# Reading side-chain changes in a minibinder against a bacterial ribonuclease

Target ribonuclease (possibly one domain of the protein): MDGWRSSLRSRTIRRSAAASRSERSRRNERPQNRVLSAVNSYTHPLTTEQATKLRALVDRLGFTVAPRPYTIFFAQKEKLSIAVYEKGPKVLLQGKGIEEFVQFHLEPEILEEAKLGYEEVHSPEMFEPHFGVDESGKGDFFGPLVIAGVYVDRGIARKFMEAGIQDSKRIGSDARIHALADTIRKTQGAVFDTVVIGPDRYNDLYEKFGNLNSLLGWGHARVIENLLAKRPDCPRALSDKFADARVIQKSLLQRGRGIQLDQRTKAESDFAVAAASIMAREGFIDWLDRRGKAMGVKLGRGVSAAVKQAARDLVAKNGPDVLRQVAKVHFRTAHEIAPESFAAPAPRSEWRR

Starting minibinder, 88 residues: MSELVKRLMKDPDVRQDVKDLEYLIKVRYNQARILLDIDENVDSEKDKKMLYDALKAELPEFKKLFKDYLSDEEVDAVFEYIFSRLVS

Modelled complex:
């Protein structure tokens, strides 16, 4: 409860606005989480009959109805608001409890479809034309950095939803990753691209850029440019947030400078980003398997003890330079194994990372 | 009005709150545009008025969200400033 904030608001009335504001900013959590919740919304077209049924439903559920411009009605209860716009008509849900309202009320009683709603709650633009971009392998000692991108429109996004396309981190088996990547490649109208940055090139680029976020920005930009060569009319690209958007923008060529570039946390709920994550992970897994077979060794994921032991064995057989061919040598692991060949990672300064 | 917003954008204690409010206004602007069937290029004065009216009706909710960080007058000023830039 806001007992402390009520006391602070009382002191704010007595204090100058600047002093009170400064004190709250230093003490308080930022409203960023509240803003992210406030932008959470759901939209859906309605028939006029469905709008009438929805009005009766919100009355029955005890919503308070009030006027709002260009709406048939606007209703609120607790932290959930419902607006039905005259054009369409269309419903807009905002606030908290959207998923419960959609699952238990809107879909079964108004839309008569049990599968609709949740994905449109997060972002209506996930069904508009756009690219989704994601990467795999950035936290793994062995293997490449893989960036992938996938185009969706409304039809493709719905097909991905129906096929169970979800963030690759939530997929437990390599066989399932391959099956879903196959589904993505075989979806009619799907356009995709993958950039595989093998360890040799990764290490050279990392030395050139000086930090991982700049290298990721370069890789995301390359995928967007390749996708634009295939779909030059695509207006928007979405990626998970890893740095300021300008990191990607400065690497875009002339063709890419016109695209709307969006970044958000938890972008993996977007079907294009989820599909990209699957394709990036497939590329990473395939590289490890292929190179491991060629070298007669298992190249594991992560930075586990087994990974470190495999790296020691490779260095013992082939010398320390082999690590530049199979691993990301800026990781502490490379220094631990061959300290005379690979410098310790930079201190935890933002400038060196 | 414009001077107030410039001061808020430079104030280290609240400039992030102003940026968060700007983001919210932009998201709601684009959503309102879609809900009202208004094209990406908003050139019509009728369309600008429709968007303005729709977004202005949301100001009480914006004010509640930022009540501990920005005054009602500061939210109004940021809204007017950002809206004018979005439609220009």
């Amino acid at each position: 409860m806001d007992g402390w904030r009520s006391s602070l608001r009382s002191r704010t009335i007595r204090r100058s606005a600047a002093a009170s504001r400064s004190e709250r900013s230093r003490r308080n959590e930022r409203p960023q989480n509240r803003v992210l919740s406030a932008v959470n919304s759901y939209t859906h077209p309605l028939t006029t009959e469905q709008a009438t049924k929805l009005r009766a439903l919100v009355d029955r559920l005890g919503f308070t109805v009030a006027p709002r411009p260009y709406t048939i009605f606007f209703a609120q209860k607790e932290k959930l608001s419902i607006a039905v716009y005259e054009k369409g008509p269309k419903v807009l849900l905002q606030g908290k409890g959207i998923e419960e309202f959609v699952q238990f009320h809107l879909e079964p009683e108004i839309l008569e479809e049990a599968k609709l709603g949740y994905e449109e709650v997060h972002s209506p633009e996930m069904f508009e034309p756009h690219f989704g971009v994601d990467e795999s392998g950035k936290g793994d000692f062995f293997g490449p950095l893989v960036i992938a991108g996938v185009y969706v429109d409304r039809g493709i996004a719905r097909k991905f939803m129906e096929a169970g396309i979800q963030d690759s981190k939530r997929i437990g088996s390599d066989a399932r990753i391959h099956a879903l990547a196959d589904t993505i490649r075989k979806t009619q109208g799907a356009v995709f691209d993958t950039v595989v940055i093998g360890p040799d090139r990764y290490n050279d680029l990392y030395e050139k850029f000086g930090n991982l976020n700049s290298l990721l920005g370069w890789g995301h930009a390359r995928v967007i440019e390749n996708l634009l060569a295939k779909r030059p009319d695509c207006p928007r690209a979405l990626s998970d947030k890893f740095a300021d958007a300008r990191v990607i923008q400065k690497s875009l060529l002339q063709r890419g400078r016109g695209i709307q570039l969006d970044q958000r946390t938890k972008a993996e709920s977007d079907f294009a980003v989820a599909a990209a994550s699957i394709m990036a992970r497939e590329g990473f897994i395939d590289w490890l398997d292929r190179r491991g077979k060629a070298m007669g060794v298992k190249l594991g994921r992560g930075v586990s003890a087994a990974v470190k032991q495999a790296a020691r064995d490779l260095v013992a057989k082939n010398g320390p330079d082999v690590l530049r061919q199979v691993a990301k040598v800026h990781f502490r692991t490379a220094h631990e194994i061959a300290p005379e060949s690979f410098a310790a990672p930079a201190p935890r300064s933002e400038w060196r990372r | 009005m414009s001077e107030l917003v410039k001061r808020l954008m430079k104030d280290p204690d609240v400039r992030q709150d102003v940026k968060d409010l700007e983001y919210l206004i932009k998201v709601r602007y684009n959503q309102a545009r879609i809900l009202l069937d208004i094209d990406e290029n908003v050139d019509s004065e009728k369309d600008k008025k429709m968007l303005y009216d729709a977004l202005k009706a949301e100001l009480p909710e914006f004010k509640k969200l930022f009540k501990d960080y920005l005054s009602d007058e500061e939210v109004d000023a940021v809204f007017e400033y950002i809206f004018s830039r979005l439609v220009s």

The site combines a helical stretch of the target (Pro31, Arg34, Val35, Ala38, Val39), a strand surface (Ser41, Tyr85, Lys90, Leu92, Gln94) and a loop carrying Arg68, Pro69 and Tyr70. The binder meets it mainly through helices 2 and 3. Every structure and binding effect here is computed rather than measured.

## 1. Glu61 to Phe

Changing Glu61 to Phe leaves predicted binding about the same. In helix 3, the glutamate forms a salt bridge with target Arg68 and a hydrogen bond with Gln76, whereas the ring rests on target Ala38. The binder shifts and gains contacts with target Arg30, which may offset the lost polar pairs. The starting design remains the current lead.

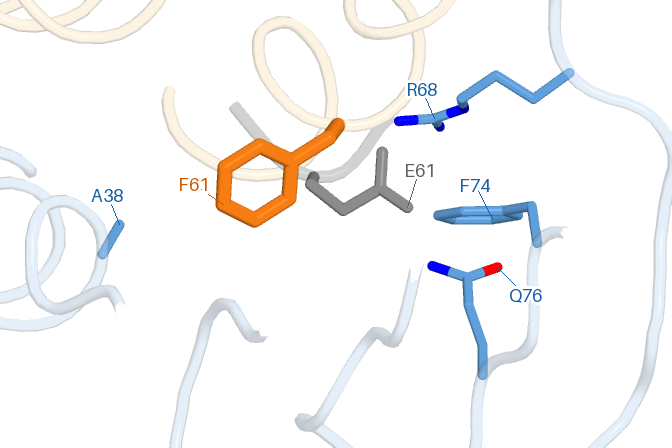
Glu61 to Phe, with the old side chain gray, the new one orange, and target Ala38, Arg68, Phe74 and Gln76 blue. Only one of the repeated predictions is pictured each time, with dashes for its possible hydrogen bonds; the discussion ignores those that don't recur across predictions.

## 2. Asp17 to Tyr

The predicted effect of Asp17 to Tyr is neutral. This helix 2 aspartate only grazes target Pro31, while tyrosine lies against it in a shifted pose. Aromatic rings often pair well with proline, but the added contact brings no clear benefit, and Asp17 stays.

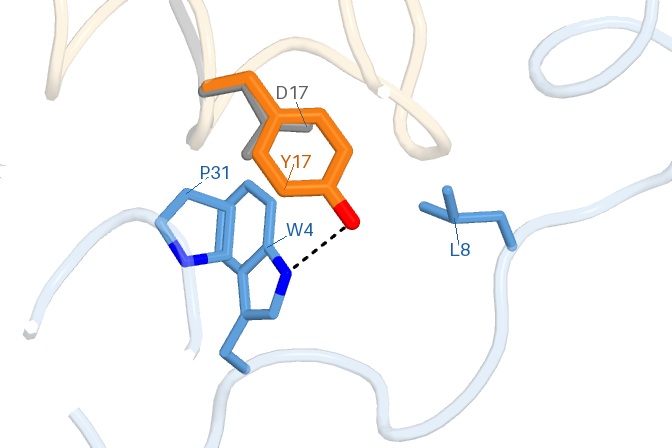
Asp17 to Tyr near target Trp4, Leu8 and Pro31, with the old binder overlaid on the new pose.

## 3. Asp20 to Tyr and Asp68 to Leu

With Asp20 to Tyr and Asp68 to Leu, the design is predicted to bind more weakly. Position 20 in helix 2, previously peripheral, now touches target Leu36 and hydrogen-bonds to the backbone of Ser37. Binder loop residue 68 loses its backbone hydrogen bond to target Arg24, and binder Phe66 leaves target Val35 as the pose shifts. Either change could be responsible, and neither is kept.

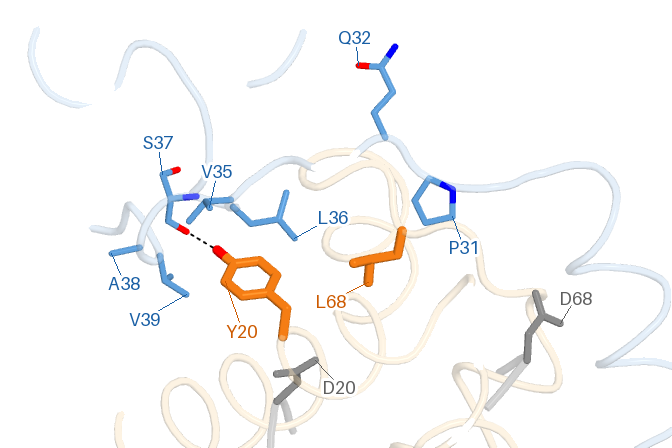
Asp20 to Tyr and Asp68 to Leu, with target Pro31, Gln32 and Val35 through Val39.

## 4. Met50 to Leu

Met50 to Leu is predicted to destabilize the complex greatly. Methionine reaches from helix 3 to target Tyr70; with leucine, the binder cannot be placed reliably. A shorter, branched side chain may fit that ring poorly, though there are no new contacts to check this against. Met50 stays.

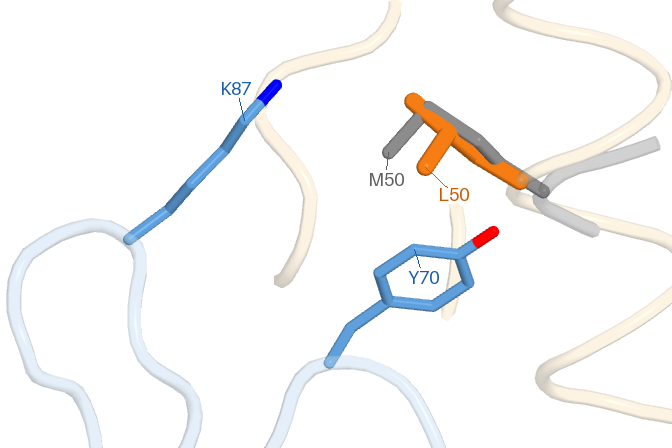
Met50 to Leu, with target Tyr70 and Lys87.

## 5. Lys64 to Glu and Leu65 to Ile

Together, Lys64 to Glu and Leu65 to Ile have a positive predicted effect. In helix 3, Lys64 has no consistent partner, while Glu64 hydrogen-bonds through its backbone to target Arg34. Leu65 touches target Arg34 and Val35, and Ile65 retains only Arg34.

The binder shifts, gaining contacts with target Arg30, including a salt bridge from Asp17, and losing the bond to target Gln76. An acid may suit this arginine-rich area better than lysine, but the two changes cannot be credited separately. This design becomes the current lead.

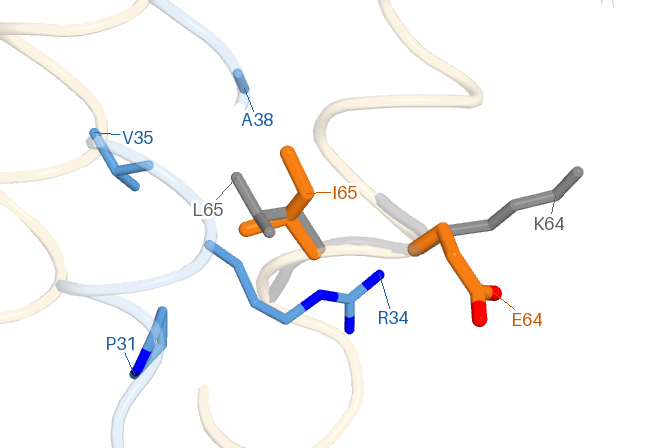
Lys64 to Glu and Leu65 to Ile near target Pro31, Arg34, Val35 and Ala38, with the old binder overlaid on the new pose.

## 6. Arg28 to Tyr

Arg28 to Tyr is predicted to weaken binding. Both helix 2 residues hydrogen-bond to the backbone of target Ala38 and lean on Gln94, and tyrosine adds a hydrogen bond to the latter. The pose shifts, but these contacts do not explain the decline. The current lead is unchanged.

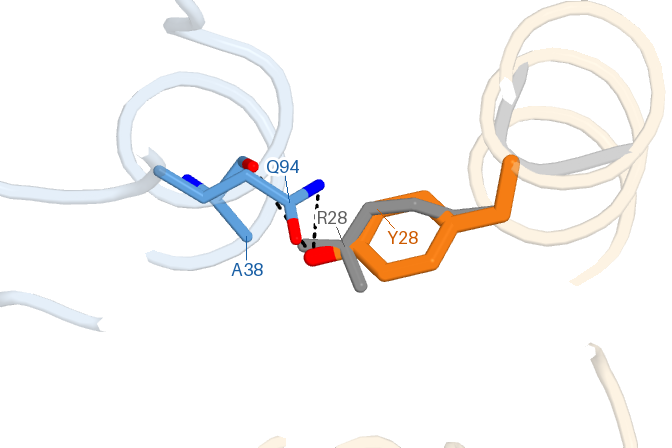
Arg28 to Tyr beside target Ala38 and Gln94, with the old binder overlaid on the new pose.

## 7. Arg28 to Val

For Arg28 to Val, the predicted effect is strongly negative. Valine loses target Ala38 and Gln94 and finds no lasting replacement, although binder Glu58 gains a salt bridge with target Arg68. Since tyrosine costs less, reach and hydrogen bonding probably matter here, with arginine's charge or flexibility perhaps adding something. Arg28 is retained.

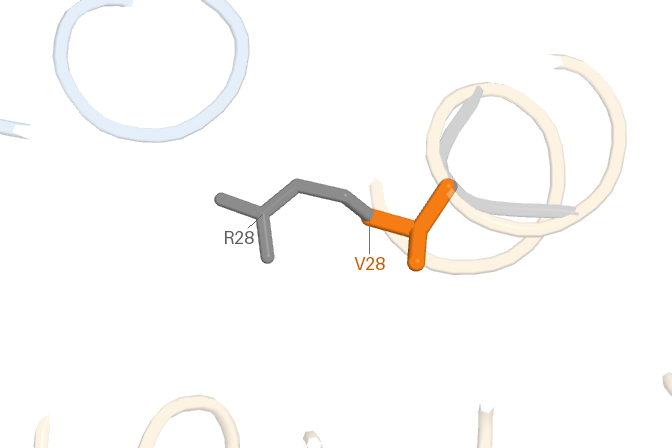
Arg28 to Val, with the old binder overlaid on the new pose.

## 8. Ile65 to Lys and Tyr69 to Lys

Combining Ile65 to Lys with Tyr69 to Lys is predicted to destabilize the complex. Binder loop residue Tyr69 lies against target Arg30 and Pro31, with a backbone hydrogen bond to Arg14. The changed binder docks differently: Lys69 sits against the similarly charged target Arg34, and residue 65 moves from that arginine to target Ala38. Repulsion and lost packing are both plausible causes, and both changes are dropped.

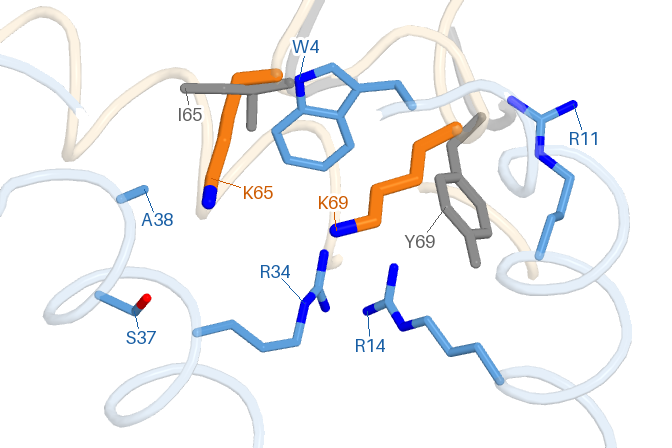
Ile65 to Lys and Tyr69 to Lys, with target residues including Arg14, Arg34 and Ala38, and the old binder overlaid on the new pose.

## 9. Leu36 to Tyr

The Leu36 to Tyr design is predicted to bind much more weakly. At the end of helix 2, leucine nestles against target Tyr70 and Tyr85, its backbone bonding to Lys87. Tyrosine yields no trustworthy arrangement of the complex, so crowding is only a possible explanation. Leu36 stays.

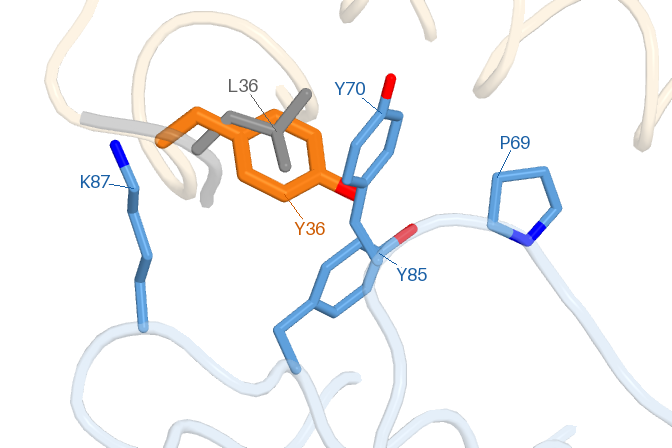
Leu36 to Tyr overlaid on the earlier design's pose, with target Pro69, Tyr70, Tyr85 and Lys87.

## 10. Ala54 to Val

Ala54 to Val is predicted to stabilize the complex. Alanine in helix 3 scarcely reaches target Tyr70, whereas valine meets it as the binder shifts. The extra methyl groups plausibly fill space beside the ring. Val54 joins Glu64 and Ile65 in the current lead.

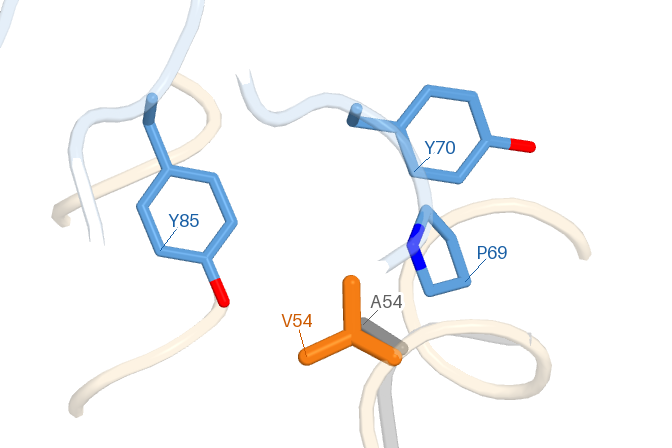
Ala54 to Val near target Pro69, Tyr70 and Tyr85, with the old binder overlaid on the new pose.

## 11. Leu36 to Tyr alongside Val54

On this background, Leu36 to Tyr again has a large negative predicted effect. Tyrosine preserves leucine's contacts with target Tyr70, Tyr85 and Lys87, adding packing against Lys87 and a hydrogen bond to the Tyr70 backbone. The contacts do not account for the result; perhaps the bulkier ring forces an unfavorable shift. The change is discarded.

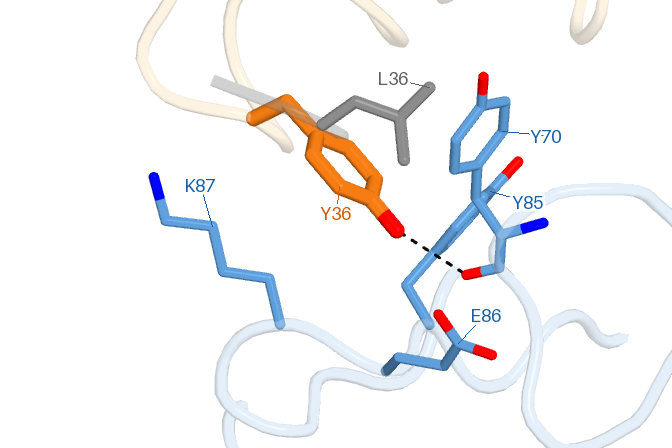
Leu36 to Tyr, with target Tyr70, Tyr85, Glu86 and Lys87.

## 12. Leu35 to Ala

With Leu35 to Ala, the design is predicted to bind more tightly. This helix 2 position still touches target Tyr85 and Leu92 but gives up its packing and backbone bond with Lys90. Binder Gln31 now presses against target Ser41 and hydrogen-bonds to the Val39 backbone, while binder Leu36 and Val54 come away from target Tyr70. The smaller side chain may let the helix settle better against the strands. This becomes the current lead.

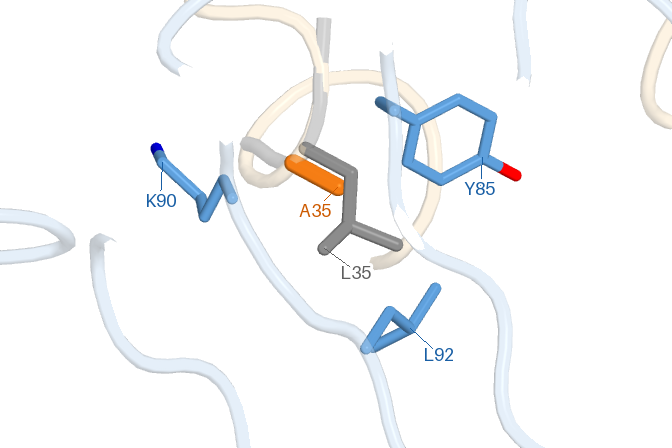
Leu35 to Ala beside target Tyr85, Lys90 and Leu92, with the old binder overlaid on the new pose.

## 13. Tyr23 to Gln

The predicted effect of Tyr23 to Gln is negative. From helix 2, tyrosine covers target Trp4, Leu8, Val35 and Val39, while glutamine reaches only Val35. The shifted binder gains contacts with target Arg21 and Gln32 but loses the Glu64 bond to target Arg34. A polar amide is probably a poor cover for this hydrophobic patch, and Tyr23 stays.

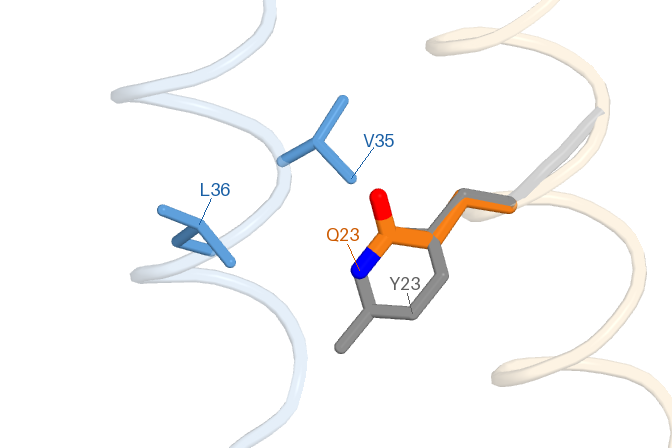
Tyr23 to Gln near target Val35 and Leu36, with the old binder overlaid on the new pose.

## The resulting design and what the target wants

The best design overall is design 12: MSELVKRLMKDPDVRQDVKDLEYLIKVRYNQARIALDIDENVDSEKDKKMLYDVLKAELPEFKEIFKDYLSDEEVDAVFEYIFSRLVS

It carries Leu35 to Ala, Ala54 to Val, Lys64 to Glu and Leu65 to Ile. It is predicted to bind far more tightly than the start, with a confidently modelled interface.

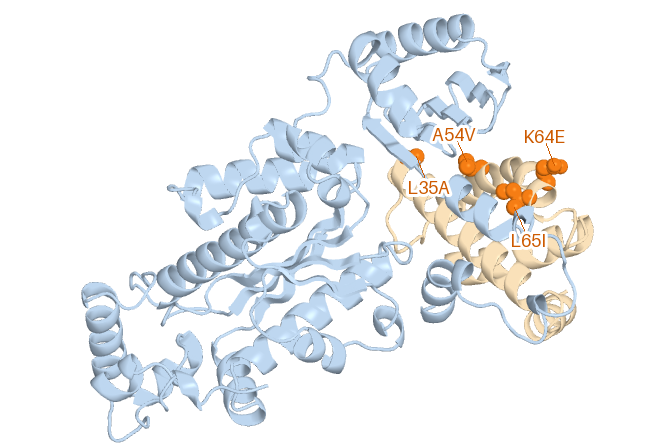
The whole final complex, target pale blue and binder pale orange, with side chains that differ from the start as orange spheres.

On binder helix 2, the predictions favor an aromatic ring at 23 over the hydrophobic patch, arginine at 28 reaching target Ala38 and Gln94, a small residue at 35 and leucine at 36. On helix 3, they favor methionine at 50 against target Tyr70, and Glu64 with Ile65 beside target Arg34. Valine is preferred to alanine at 54, although its Tyr70 contact does not persist.

The final model also includes hydrogen bonds from binder Gln31, aromatic packing from binder Phe66 and Tyr69 around target Pro31, and salt bridges from binder Asp17 and Asp37 to target Arg30 and Lys90, respectively.

The predictions argue against glutamine at 23, valine or tyrosine at 28, tyrosine at 36, leucine at 50, paired lysines at 65 and 69, and Tyr20 combined with Leu68. They favor side chains that fit the local shape and charge over those that simply add contacts.